Side-chain substitutions in a minibinder against an archease protein

The target was an archease domain-containing protein from Candidatus Cloacimonadota, possibly one domain of it: MNYKIIDHTADLAVEFYGKTIAELFENSAVSLSEIIYEKKMSVSEDKNFKLNFTSDNIEVNYIDFLREILYNINQNFYYFYKCKATLLSETSLSIKCWYSKFKKDDINNEIKAVTYHECEIKSKVIYGHKMYYAKVTFDI

The starting design was a minibinder of 71 residues: MTAEELYEELARRLGPNVRRFFALETARQLMEEGYYLAKVRLSPGESFYVLEFVAETPEGPEEELYRVPRR

Backbone model:
Amino acid sequence: MNYKIIDHTADLAVEFYGKTIAELFENSAVSLSEIIYEKKMSVSEDKNFKLNFTSDNIEVNYIDFLREILYNINQNFYYFYKCKATLLSETSLSIKCWYSKFKKDDINNEIKAVTYHECEIKSKVIYGHKMYYAKVTFDI
Amino acid sequence: MTAEELYEELARRLGPNVRRFFALETARQLMEEGYYLAKVRLSPGESFYVLEFVAETPEGPEEELYRVPRR
């Protein structure tokens, strides 16, 4: 399970999961696309870009990464179906994101913005395995 | 334009966070690999800039994006 919708009232709160910090980033972009389109889209294009961070801390990178993903979904109607993150250091990473382009009418669950709050990447043990997670609130 | 000229232009235009979060050596490597700065964009929440570098290849454009906090 890569995400769980926690609350969908005036705001949208989502908890994202990953077996590593890198996978948390990777899963979050794909999950956000699935949430906004409300299904797994059929992908037929091999387009991508690489996003690079050198930062103050990993939580700031994570939130700004989600903002960039959301920007591309809202402005360009991208659907991210795969990401690969590489940690370059404790606070620097590179994320390659693959996408297909769709149309505004394919978007079924609009998300306006990532709502600012203090985001913390946490970990817990699930069935004997470590899992990283983060709860993010969005403005809809 | 040289990598040094591009870097100083970015620092002047976008402020001191360029020097903190984007390395001159990165700009040099990008330009040596055939990348050029195609666009500088402000994020929707205006909390960071995105530097969009593009290299044209036989397989199509390659894009590398760099975040610079605005603060």

The site comprised the target's strand from F49 to F53, the loop from T54 to D56, and a helical face bearing V60, N61, D64, R67, E68 and Y71. The binder's third strand paired with the target's strand through backbone hydrogen bonds. Its second helix met the loop, while its first two strands and a loop faced the target's helix.

All structures and all gains or losses in binding were computed, not measured. Each step was compared with the parent sequence, the best design up to then.

The first step, F21H/L65D, made predicted affinity fall sharply. In the binder, F21 of the second helix had rested against target T54 and S55, and L65 of the third strand against target F49 and L51. No reliable complex emerged. Both substitutions made hydrophobic contacts polar, and either could have been responsible.

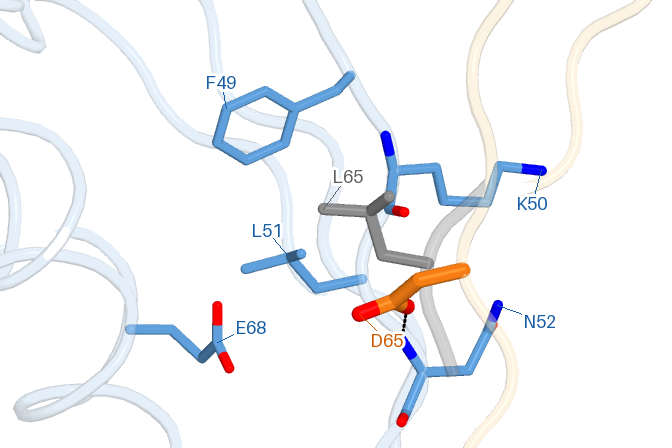
L65D is shown near target F49, K50, L51, N52 and E68, with the old side chain gray, the new one orange and target residues blue. Here and below, any dashes link polar atoms that lie close in one sampled model; the text follows the consensus of the predictions, so the two can differ.

R20Q, in the second helix, was predicted to bind far more weakly. The arginine had formed a salt bridge with target D56, and the variant could not be placed with confidence. Glutamine is shorter and neutral, so the charge pair probably mattered.

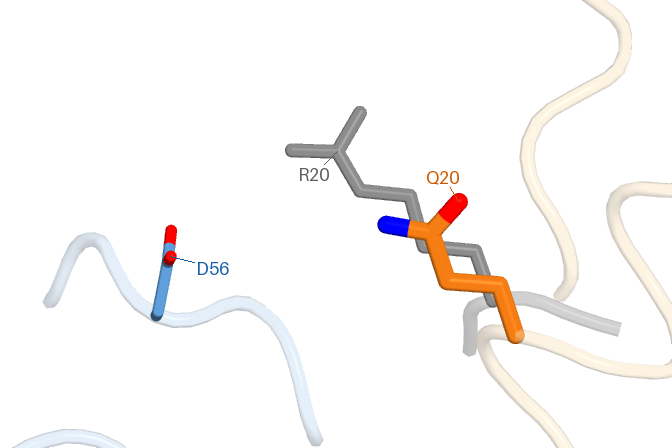
R20Q is shown with target D56.

With F48M, in the second strand, computed binding went down steeply. The ring had lain against target D64 and R67, and without it the binding mode became uncertain. Flexible methionine may have been a poor replacement for a flat, rigid surface.

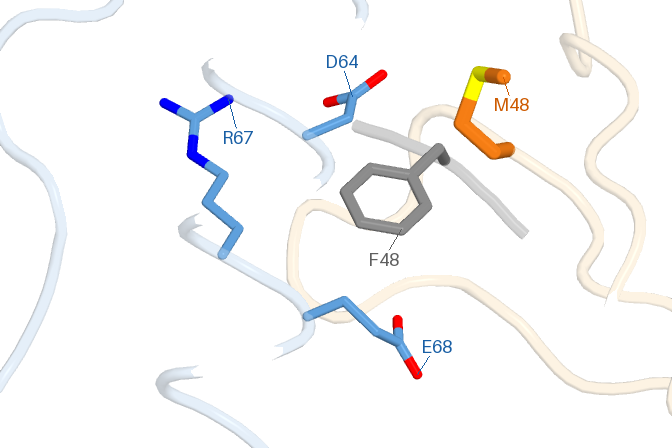
F48M is shown with target D64, R67 and E68.

R41F/P44M was predicted to be very harmful. Binder R41, in the first strand, had made a salt bridge with target E68, and both it and the loop residue P44 had touched target Y71. No dependable structure resulted. Losing the charge or the proline's rigidity could each explain that.

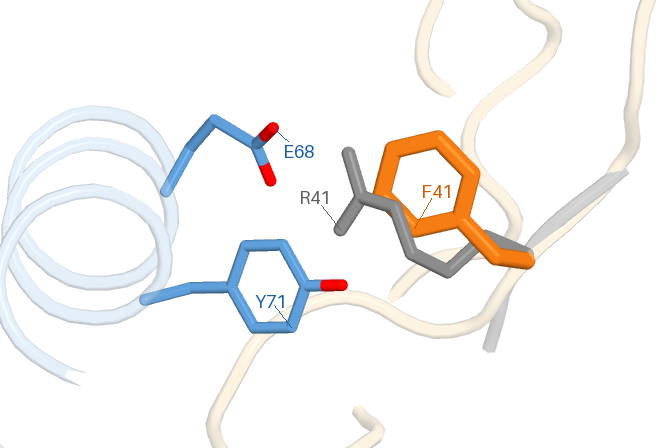
R41F is shown with target E68 and Y71, the variant overlaid on the earlier pose.

For E63V/R71W, predicted affinity fell a long way. Binder E63, in the third strand, had contacted target F49 and bonded to the backbone of K50, while the terminal R71 only grazed target D56. The complex became uncertain, and the old contacts did not reveal why.

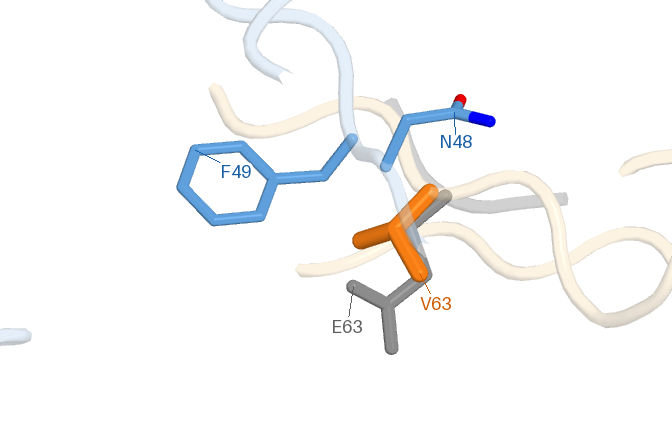
E63V is shown with target N48 and F49.

Y66W, in the third strand, was predicted to bind more tightly. Tyrosine had covered target N52, and the larger tryptophan also reached T54. Elsewhere, binder P44 gained contact with target R67, and F48 with target S55 and V60, while R41 lost target Y71 and L65 lost target F49. The gain may have reflected this resettling as much as the wider ring. The variant became the parent sequence.

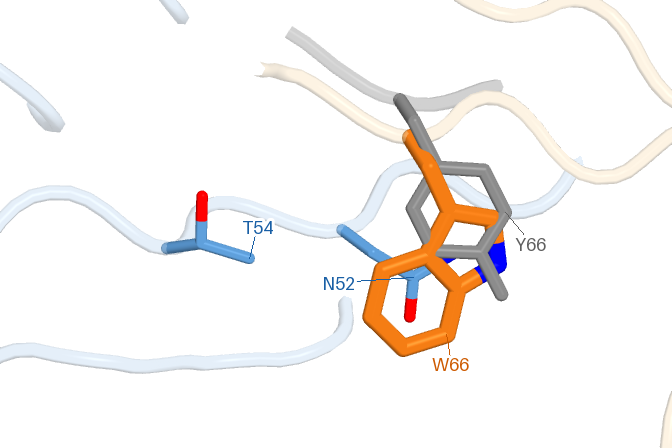
Y66W is shown with target N52 and T54.

G45A/E62Q sent computed binding far down. Binder G45, in a loop, had only brushed target R67, and E62, in the third strand, made no lasting contact. The variant had no trustworthy placement, which such sparse contacts did not explain.

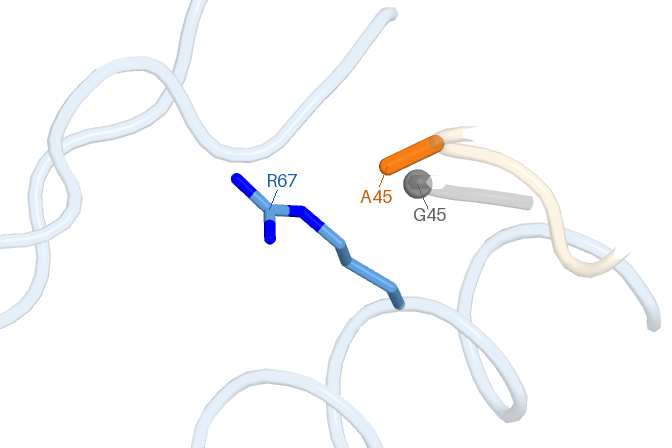
G45A is shown with target R67.

G45H/E63L was predicted to bind much more weakly. The glycine had sat at the fringe of target R67, and E63 had bonded to the backbone of target K50. The model settled on no reliable arrangement. The loop may have needed glycine's flexibility, but that substitution was not isolated.

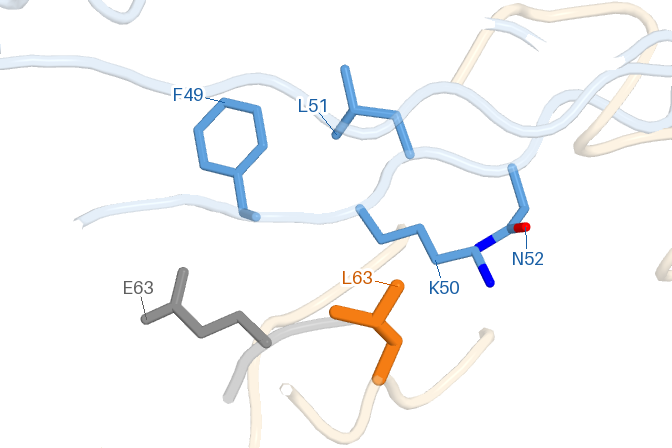
E63L is shown with target F49, K50, L51 and N52, the variant overlaid on the earlier pose.

With E64Q/R67F, both in the third strand, predicted affinity rose greatly. Binder Q64 still lay against target K50, though its predecessor's salt bridge was gone. Binder R67 had formed salt bridges with target D64 and E68. Phenylalanine gave these up, nestled against target L51, N52, F53 and E68, and added a backbone-to-backbone hydrogen bond with T54. Binder F48 also gained target F53. Hydrophobic packing and longer strand pairing plausibly outweighed the lost charge pairs, though the credit could not be divided. Both substitutions were carried forward.

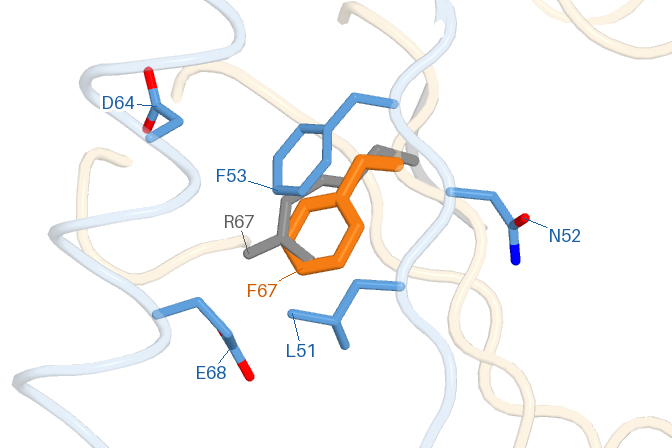
R67F is shown with target L51, N52, F53, D64 and E68.

P44A/G45E, in the loop facing the target's helix, was predicted to be harmful. Alanine lost the proline's contacts with target R67 and Y71. The glutamate leaned on target R67 and binder S47 gained a hydrogen bond to target D64, apparently without making up the difference.

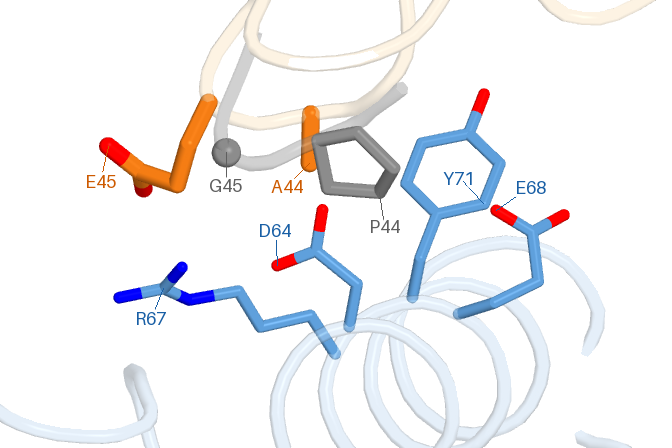
P44A/G45E is shown with target D64, R67, E68 and Y71.

After F67I, computed binding went down heavily. Isoleucine kept none of the ring's contacts along the target strand. The binder moved, and its F21, P44 and F48 lost target T54, R67 and F53, respectively. Hydrophobicity alone seemed insufficient, perhaps because isoleucine lacks the reach of phenylalanine or arginine.

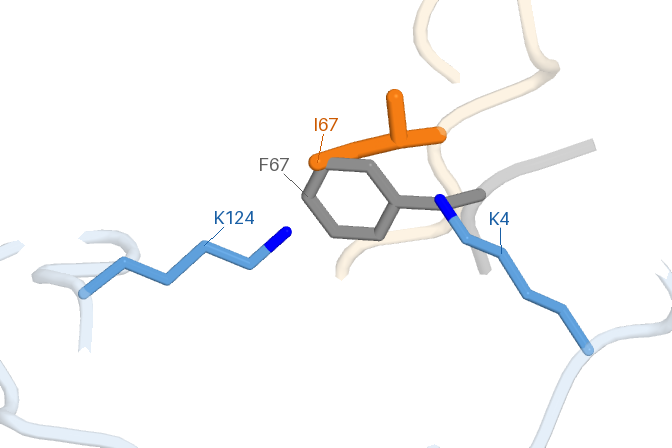
F67I is shown with target K4 and K124, the old binder overlaid on the new pose.

E63F made predicted affinity fall drastically. The glutamate's only steady contact had been its backbone bond with target K50, yet the variant could not be docked convincingly. The ring may have been too bulky at this end of the strand.

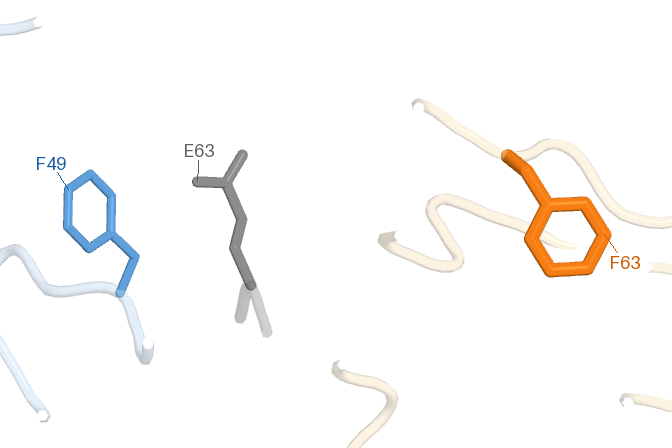
E63F is shown with target F49, the variant overlaid on the earlier pose.

L65H/W66T was predicted to be harmless, leaving binding about level. Histidine preserved the backbone pairing with target K50 and N52 and the contact with L51, though another hydrogen bond to N52 disappeared. Threonine only skimmed target N52 and T54. Tryptophan therefore seemed dispensable in this combination, but the parent sequence was retained.

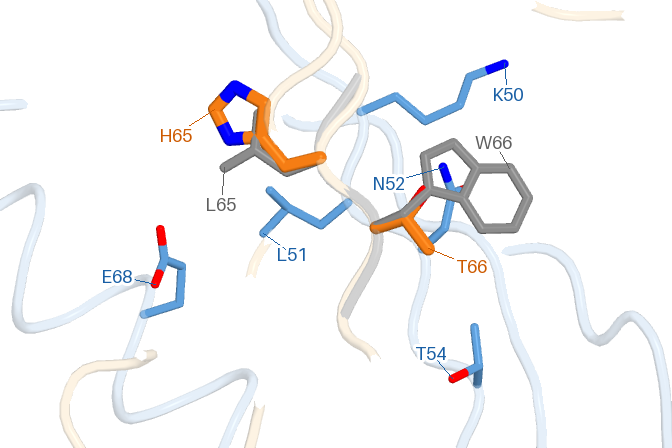
L65H/W66T is shown with target K50, L51, N52, T54 and E68.

F48I was predicted to bind far more weakly. The ring had by then been resting among target F53, S55, V60 and D64, and the variant yielded no credible complex. Together with the methionine result, this suggested a need for aromatic shape.

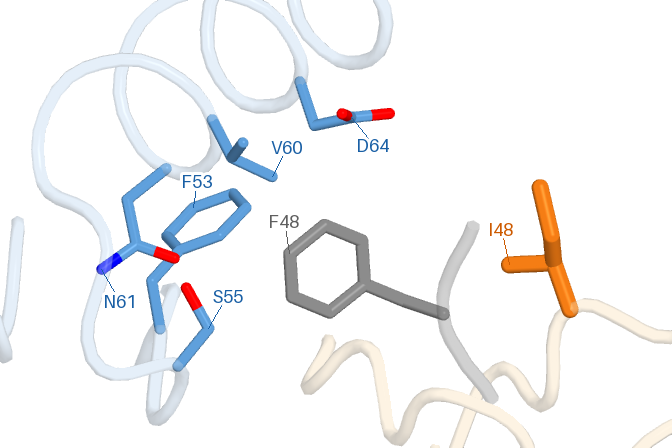
F48I is shown with target F53, S55, V60, N61 and D64, the variant overlaid on the earlier pose.

For E63D/L65E, computed binding went down severely. Both positions lost their backbone bonds to the target strand, and position 65 lost target L51. The binder slid into another orientation, separating its F48 from target F53 and its F67 from target N52 and T54. A carboxylate beside the hydrophobic L51 was a plausible cause, although aspartate also tends to disfavor strands.

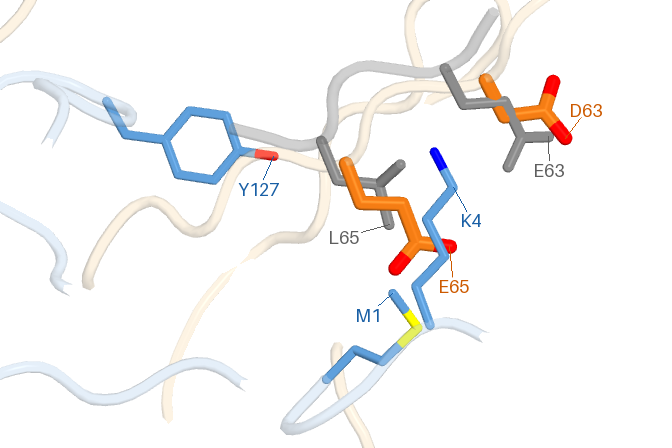
E63D/L65E is shown with target M1, K4 and Y127, the old binder overlaid on the new pose.

F21Y/V68I was predicted to be helpful. Tyrosine kept the contacts with target T54 and S55, extended to D56 and hydrogen-bonded to it. Binder position 68, in the third strand, had only marginal contact with target T54 before and after. The new hydroxyl was the likelier contributor, though it was not tested alone. This pair entered the parent sequence.

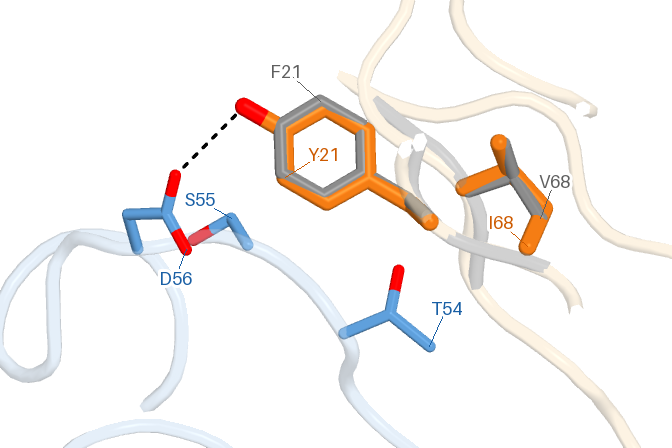
F21Y/V68I is shown with target T54, S55 and D56.

With Y21E, predicted affinity fell steeply. Glutamate made no persistent contact with the target's loop. Binder R20 lost its salt bridge to target D56 and P44 lost target E68, while P69 gained target T54. Removing the ring and putting a negative charge near D56 probably both hurt.

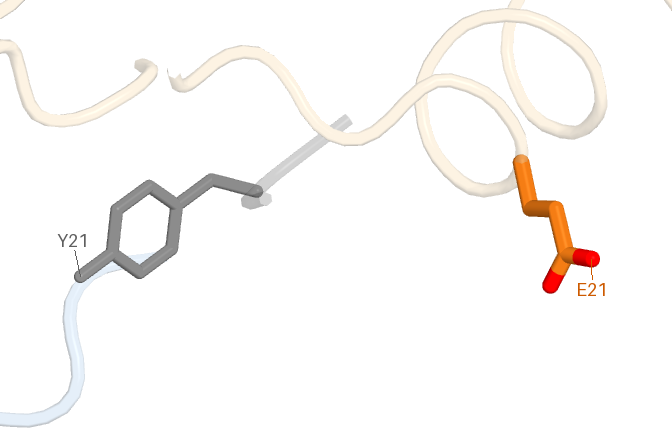
Y21E is shown with the old binder overlaid on the new pose and no target residue close enough to draw.

E63I left computed binding essentially unchanged. Isoleucine kept the backbone bond with target K50 and added contact with F49. The glutamate's charge thus appeared unnecessary, but the extra packing brought no clear benefit, and the parent sequence stayed.

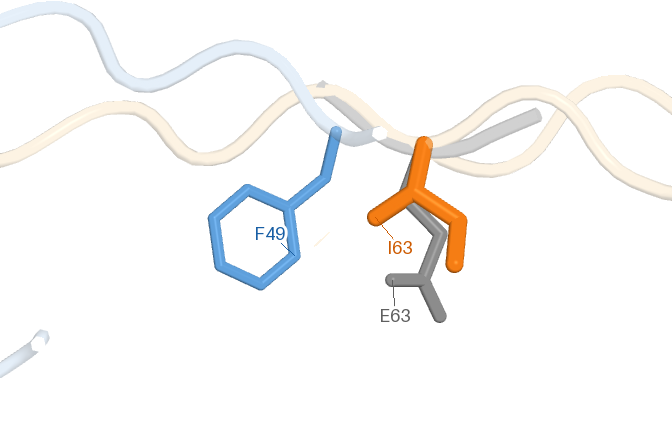
E63I is shown with target F49.

P44D/L65Q was predicted to bind much more weakly. Binder Q65 retained the leucine's backbone bonds and its contact with target L51. Aspartate, however, lost the proline's hold on target R67 and E68 and scarcely reached Y71. That pointed toward position 44, without clearing the glutamine.

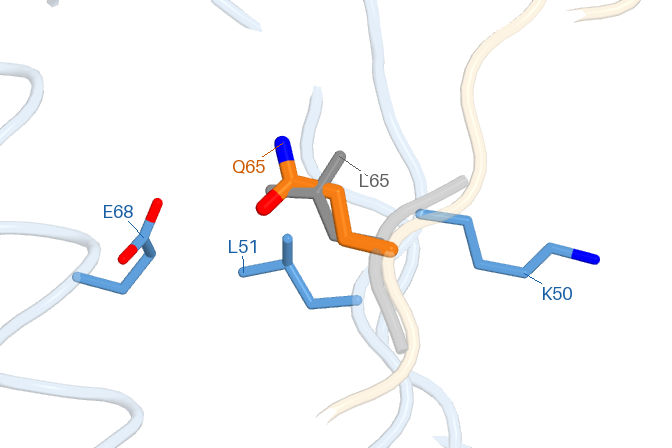
L65Q is shown with target K50, L51 and E68.

The best design carried F21Y/E64Q/Y66W/R67F/V68I. It had a confidently modelled interface and was predicted to bind far more tightly than the starting design.

Its sequence was: MTAEELYEELARRLGPNVRRYFALETARQLMEEGYYLAKVRLSPGESFYVLEFVAETPEGPEEQLWFIPRR

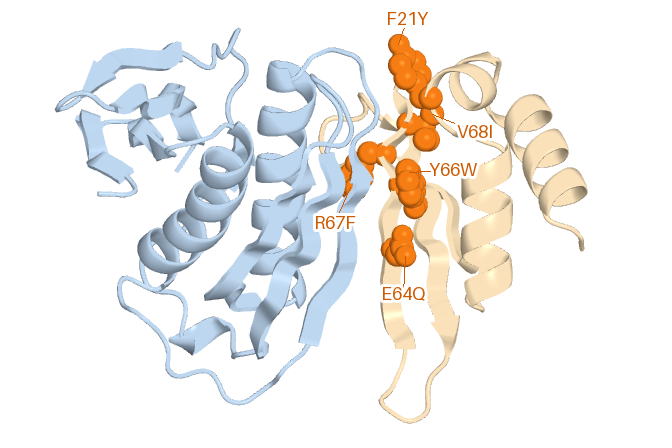
The whole final complex is shown with the target pale blue, the binder pale orange and the side chains that differ from the start as orange spheres.

Overall, the predictions favored a binder strand paired with the target from K50 to T54, with phenylalanine at binder positions 48 and 67 against target F53. At the target's loop they favored arginine at binder position 20 and an aromatic ring at 21, with tyrosine able to bond to D56. Tryptophan beat tyrosine at 66, although threonine was tolerated there alongside H65. Binder position 63 accepted glutamate or isoleucine, and 64 did well as glutamine alongside F67.

The predictions argued against replacing the rings at 48 and 67 with the aliphatic side chains tried, and against glutamine at 20, glutamate at 21 or phenylalanine at 63. Less certainly, because the evidence came from paired substitutions, they favored keeping binder R41, P44 and G45 facing the target's helix, and avoiding acidic residues at 65.